User: Here is the target, a glutaredoxin/thioredoxin-like protein from the Parcubacteria group: MKKITLDVLTTPGCIHCDEFLDFWQLIAGEWPNVTMREISIITIEGQVLARKHQMFAAPSIIVNDEVFASGGFNTVKFVEKIRELSI

And here is the starting nanobody: QVQLVESGGGSVQAGGSLRLSCAASGNTSGVEVMGWFRQAPGKEREGVAALLTGSGTTYYADSVKGRFTVSLDNAKNTVYLQMNSLKPEDTALYYCAAFKSVDGGGYGGYITPRYWGQGTQVTVSA

Co-folded model of the target and the binder:
Amino acid sequence: MKKITLDVLTTPGCIHCDEFLDFWQLIAGEWPNVTMREISIITIEGQVLARKHQMFAAPSIIVNDEVFASGGFNTVKFVEKIRELSI
Amino acid sequence: QVQLVESGGGSVQAGGSLRLSCAASGNTSGVEVMGWFRQAPGKEREGVAALLTGSGTTYYADSVKGRFTVSLDNAKNTVYLQMNSLKPEDTALYYCAAFKSVDGGGYGGYITPRYWGQGTQVTVSA
């Protein structure tokens, strides 16, 4: 399977970030090709990524350095994206 | 708006089996993922198994692959976790979770509210 980067930009107290991270924890075992990083906006790296991707809402879900979704997400569409990129 | 009720927990000896159930009720339209988490004392909660309700695709943590099977009865909105070859390390409080997609409105794509059950205890003796 092709290697995939998954960067999740978060803010403190972000309910929808927690929803995504919980969802990822359920499915991650089937995607050993995906390297996930949780990156808080309050860190220097978080501020750099937020500026690069013009983040306006958390979570920002970034797959292979391209924003997949921000402010929320859809589970089925996310799995479809990862499956497509893994081939 | 989604209520989840787990059942089937209990005590067994290592090598034994248990079957957990999680019945979803209320406004279940749009529930796209159902799955199981567990939390042992002193440890962080971890994902165990999940199922996409539309396609039937299943997901497992590496620690349970080949021993646990998740399945869905769509008619009853009930997900099951069949746990075989149980180990003391499987001792935990097991939680059902459901993920529902809703339209986030004019600005958004989807948001995905997550619902939890109250948990059911599984204890595996050596």

Where do they meet?

Reply: Mainly on the target's helices, across H16 to E30 and T75 to R83, and on its G72 to N74 loop. The site mixes acidic residues such as E19 and D22 with hydrophobic ones such as F23 and L26. Numbering is sequential along each chain, not by an antibody scheme. All structures and outcomes here come from computed predictions of the interface, not from measurements.

User: The first candidate combines E32S in CDR1 with R114Y in CDR3. What happens?

Reply: Predicted binding is far weaker. In the starting design, E32 hydrogen-bonds to target T75 and rests against V76. Binder R114 forms a salt bridge with target D22, lies against E19 and hydrogen-bonds to the D18 backbone. The candidate has no reliable placement, and the two changes cannot be judged separately.

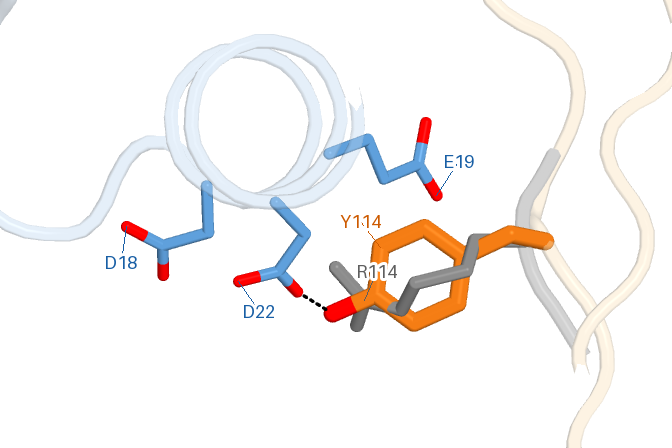
R114Y near target D18, E19 and D22, with the old side chain gray, the new one orange and target residues blue. In every panel, a dashed line is a polar contact in that particular model; the discussion ignores those that don't recur across predictions.

User: What about Y59K in CDR2?

Reply: Computed binding goes down sharply. The tyrosine lies against target I27 and E30, while the lysine variant finds no dependable fit. A positive charge may be unwelcome near target R83.

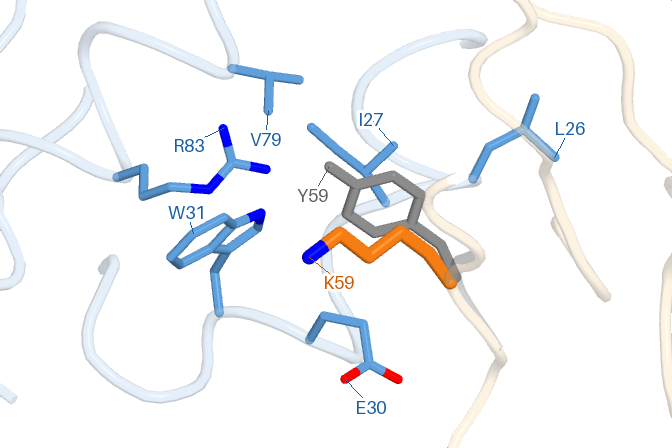
Y59K overlaid on the earlier pose, near target I27, E30 and R83.

User: And R114H?

Reply: It is predicted to diminish binding greatly. Histidine is shorter than arginine and mostly uncharged, so it probably cannot maintain the salt bridge to target D22. No convincing complex emerges.

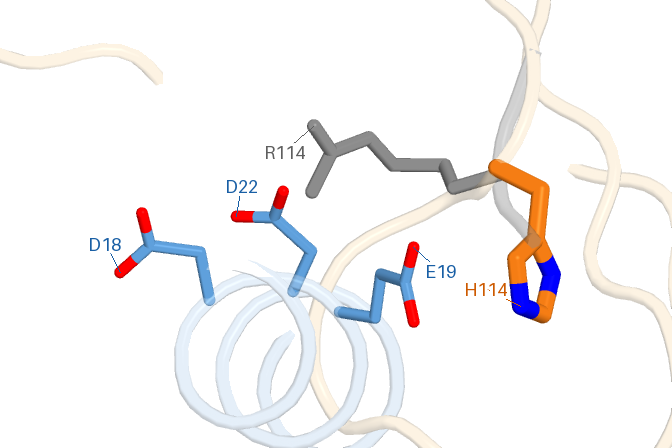
R114H overlaid on the earlier pose, near target D18, E19 and D22.

User: How does R114K fare?

Reply: Predicted binding is much weaker, with no trustworthy pose. Lysine keeps the positive charge, so charge alone seems insufficient in this design. Arginine's broader hydrogen-bonding group may help here.

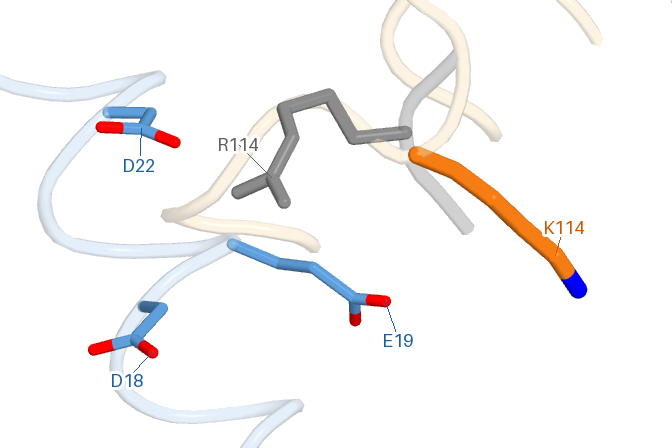
R114K overlaid on the earlier pose, beside target D18, E19 and D22.

User: What does T112Y in CDR3 do?

Reply: Computed binding falls steeply. The threonine nestles against target F73 and hydrogen-bonds to its backbone. Tyrosine carries its hydroxyl much farther out, on a ring that may not fit, and the placement becomes uncertain.

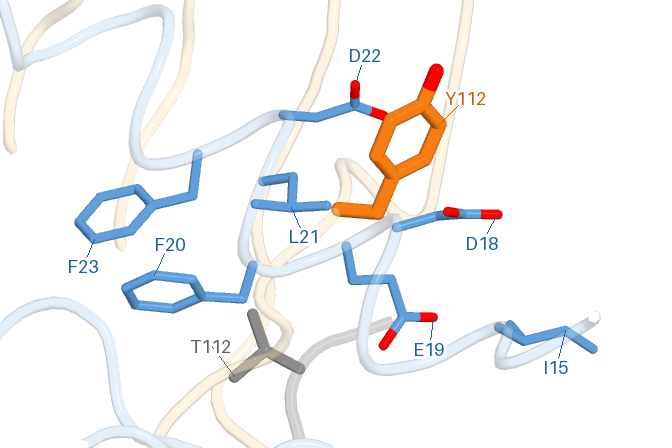
T112Y overlaid on the earlier pose, near target E19, F20 and F23.

User: Suppose T57D in CDR2 comes with S101T in CDR3.

Reply: The pair is predicted to boost binding and becomes the current lead. Binder T57 only grazes target R83, whereas the negatively charged D57 makes a salt bridge with it. S101 hydrogen-bonds to target N74, while T101 simply rests against it. Elsewhere, binder Y110 gains a hydrogen bond to target K77, and binder R45 loses a backbone hydrogen bond with target Q25. The salt bridge is a plausible cause, but neither change is tested alone.

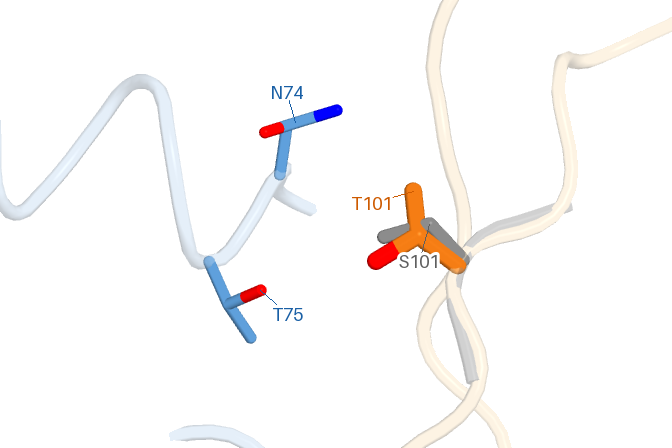
S101T beside target N74 and T75.

User: On that lead, what about F99N with T112Y, both in CDR3?

Reply: Predicted binding is far weaker, and the complex is poorly defined. Binder F99 normally sits against target D22, F23 and L26, a largely hydrophobic patch. This candidate replaces both that ring and the threonine at target F73, so either loss could be responsible.

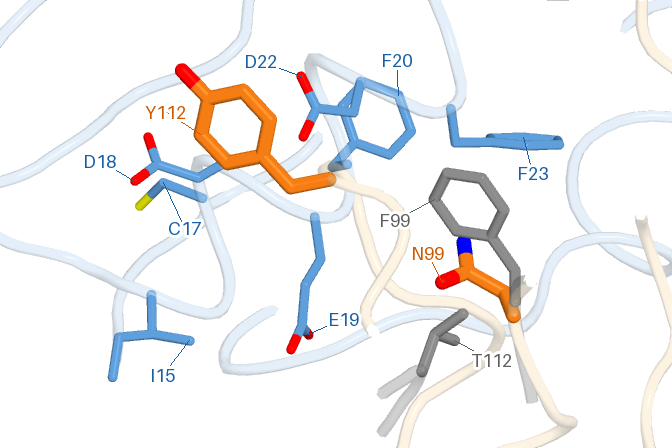
T112Y and F99N overlaid on the earlier pose, near target E19, D22 and F23.

User: And T112I?

Reply: Computed binding drops a long way, leaving no reliable pose. Isoleucine branches like threonine but is larger and has no hydroxyl for the target F73 backbone, which suggests that shape resemblance is not enough.

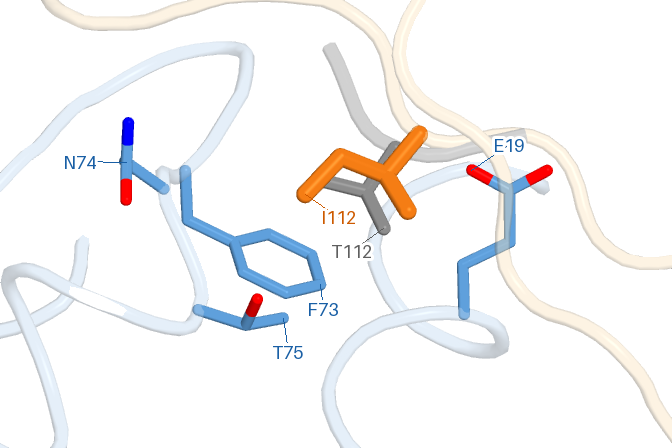
T112I near target E19, F73, N74 and T75.

User: How about L52K and D57G together in CDR2?

Reply: They are predicted to diminish binding severely, with no settled placement. Binder L52 only brushes target V79, and lysine would bring a charge toward that nonpolar side chain. Glycine cannot keep D57's salt bridge to target R83. Their separate effects are unknown.

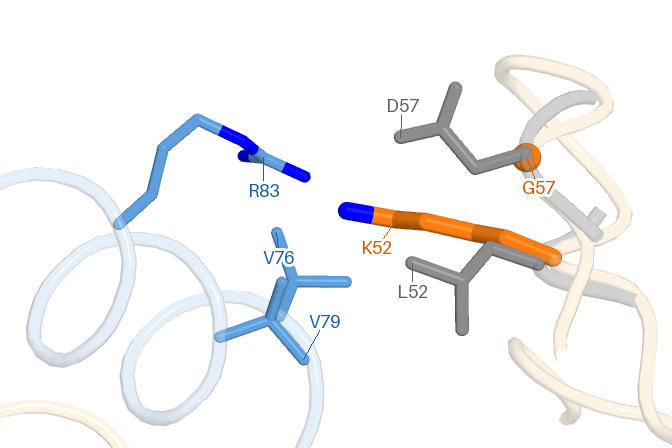
D57G and L52K overlaid on the earlier pose, near target V76, V79 and R83.

User: What happens with T112K?

Reply: Predicted binding is much weaker, and the pose is again uncertain. Tyrosine, isoleucine and lysine differ in chemistry, but all are bigger than threonine and lack its close-set hydroxyl. The spot beside target F73 seems to favor a small hydrogen-bonding residue.

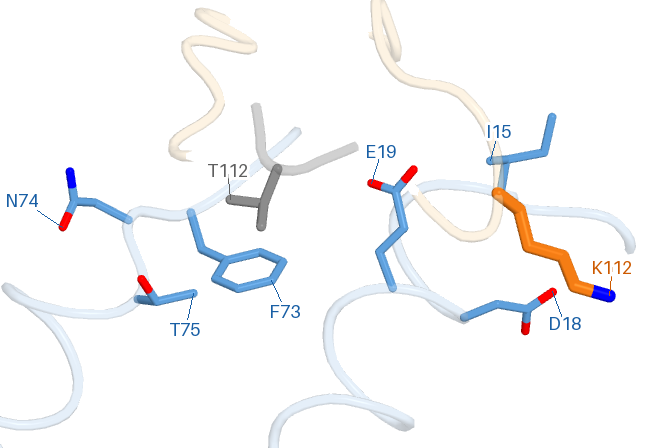
T112K overlaid on the earlier pose, near target E19, F73 and T75.

User: And R114F?

Reply: Computed binding goes down heavily, without a credible fit. A neutral ring cannot replace the salt bridge to target D22 and probably suits this acidic surface poorly.

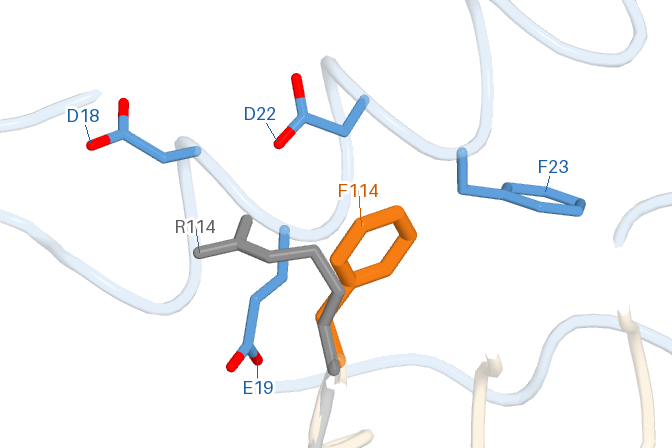
R114F near target D18, E19, D22 and F23.

User: What does I111L in CDR3 give?

Reply: Predicted binding is about the same, so the current lead stays. Both side chains lean on target H16, and their similar size and hydrophobicity likely make them interchangeable.

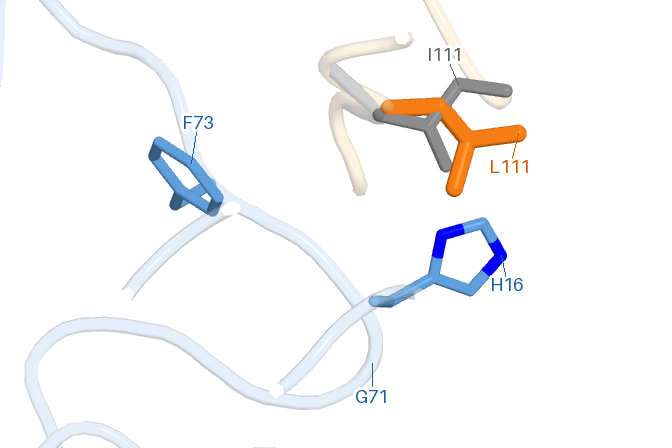
I111L near target H16, G71 and F73.

User: What about P113I, in the same loop?

Reply: Computed binding goes up, making this the current lead. Isoleucine, like proline, hardly reaches target E19, but its neighbors' contacts shift. Binder T112 gains a backbone-to-backbone hydrogen bond with target F73, and binder R114 trades its hydrogen bond to the target D18 backbone for a backbone hydrogen bond with E19. Removing proline's rigid ring may let the loop settle better.

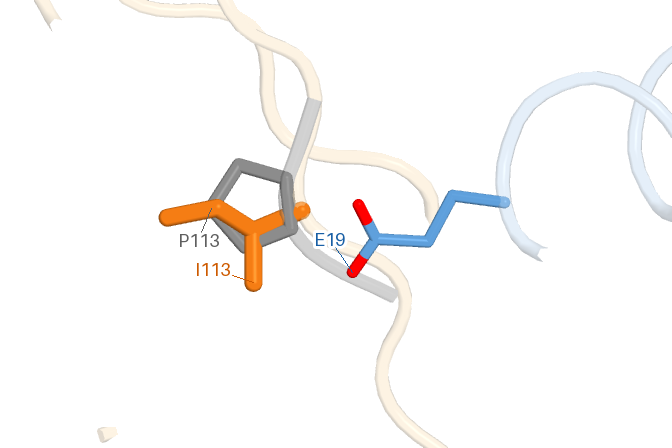
P113I beside target E19.

User: How does F99N do alone on this lead?

Reply: It is predicted to diminish binding greatly, and no dependable complex forms. A small polar amide is probably a poor substitute for the ring covering target F23 and L26.

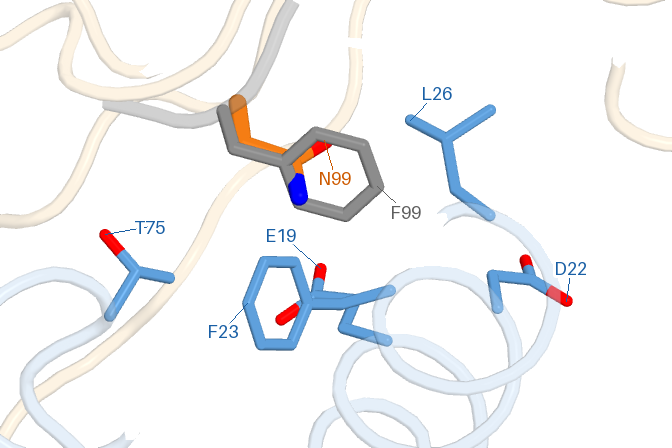
F99N near target D22, F23 and L26.

User: And F99A?

Reply: Predicted binding is far weaker here too, with an unresolved pose. Alanine is nonpolar but tiny, so the two replacements together suggest that the patch at target F23 and L26 needs hydrophobic bulk.

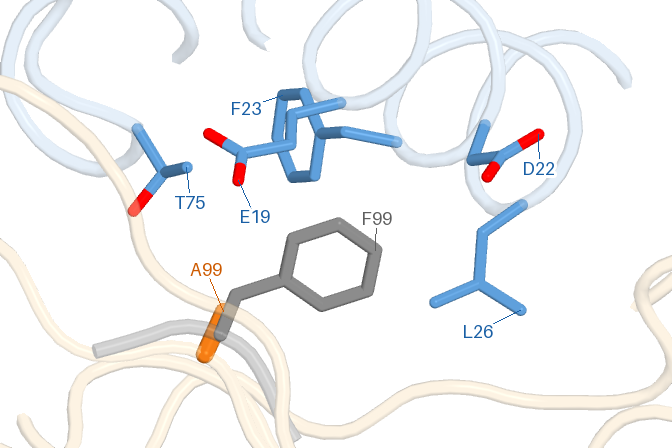
F99A near target D22, F23 and L26.

User: What does Y59A do?

Reply: Predicted binding is stronger, and this becomes the current lead. In the previous lead, Y59 touches target I27 and E30 and hydrogen-bonds to R83. Alanine gives up that bond but still meets I27 and E30, while binder Y60 gains a backbone hydrogen bond with E30. A smaller residue may let this strand approach more closely, which the long, charged lysine would be unlikely to allow.

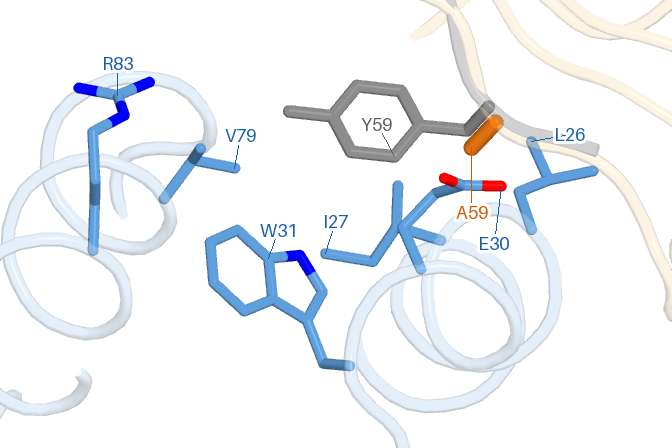
Y59A near target I27, E30 and R83.

User: How does R114K fare on this lead?

Reply: Computed binding is essentially unchanged, and the current lead keeps its arginine. Lysine retains the salt bridge to target D22 and the contact with E19, though the backbone hydrogen bonds from position 114 to target E19 and from binder T112 to target F73 are lost. The contacts do not explain why the same change is so costly in the starting design. Perhaps the intervening changes make the interface more forgiving.

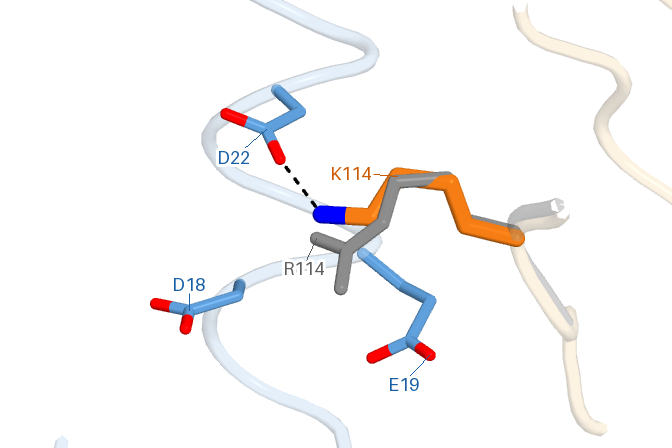
R114K beside target D18, E19 and D22.

User: Which design comes out best overall?

Reply: The one carrying T57D, S101T, P113I and Y59A. Its predicted binding is far stronger than the starting design's, and its interface is modelled with confidence.

Its sequence is: QVQLVESGGGSVQAGGSLRLSCAASGNTSGVEVMGWFRQAPGKEREGVAALLTGSGDTAYADSVKGRFTVSLDNAKNTVYLQMNSLKPEDTALYYCAAFKTVDGGGYGGYITIRYWGQGTQVTVSA

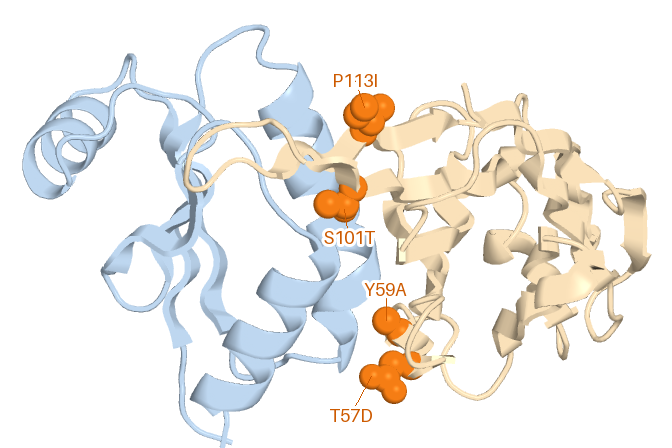
The whole final complex, with the target pale blue, the binder pale orange and side chains that differ from the start as orange spheres.

User: So what does this target want from a binder?

Reply: The predictions favor three CDR3 anchors: a large hydrophobic residue at 99 over target F23 and L26, a small hydroxyl-bearing threonine at 112 against target F73, and a positive charge at 114 facing target D22. Arginine is the safer choice there, since lysine is tolerated only in the improved design.

Around these, they favor isoleucine over proline at 113 and alanine at 59 beside target I27 and E30. They also favor aspartate at 57 opposite target R83 together with threonine at 101, a benefit seen only as a pair. Position 111 accepts isoleucine or leucine.

The framework contributes too, although no candidate tests it: binder F37 lies against target L26, while binder R45 and K65 form salt bridges with target D22 and E30, respectively.

The predictions argue against small or polar residues at 99, larger ones at 112, uncharged rings at 114 and lysine at 59.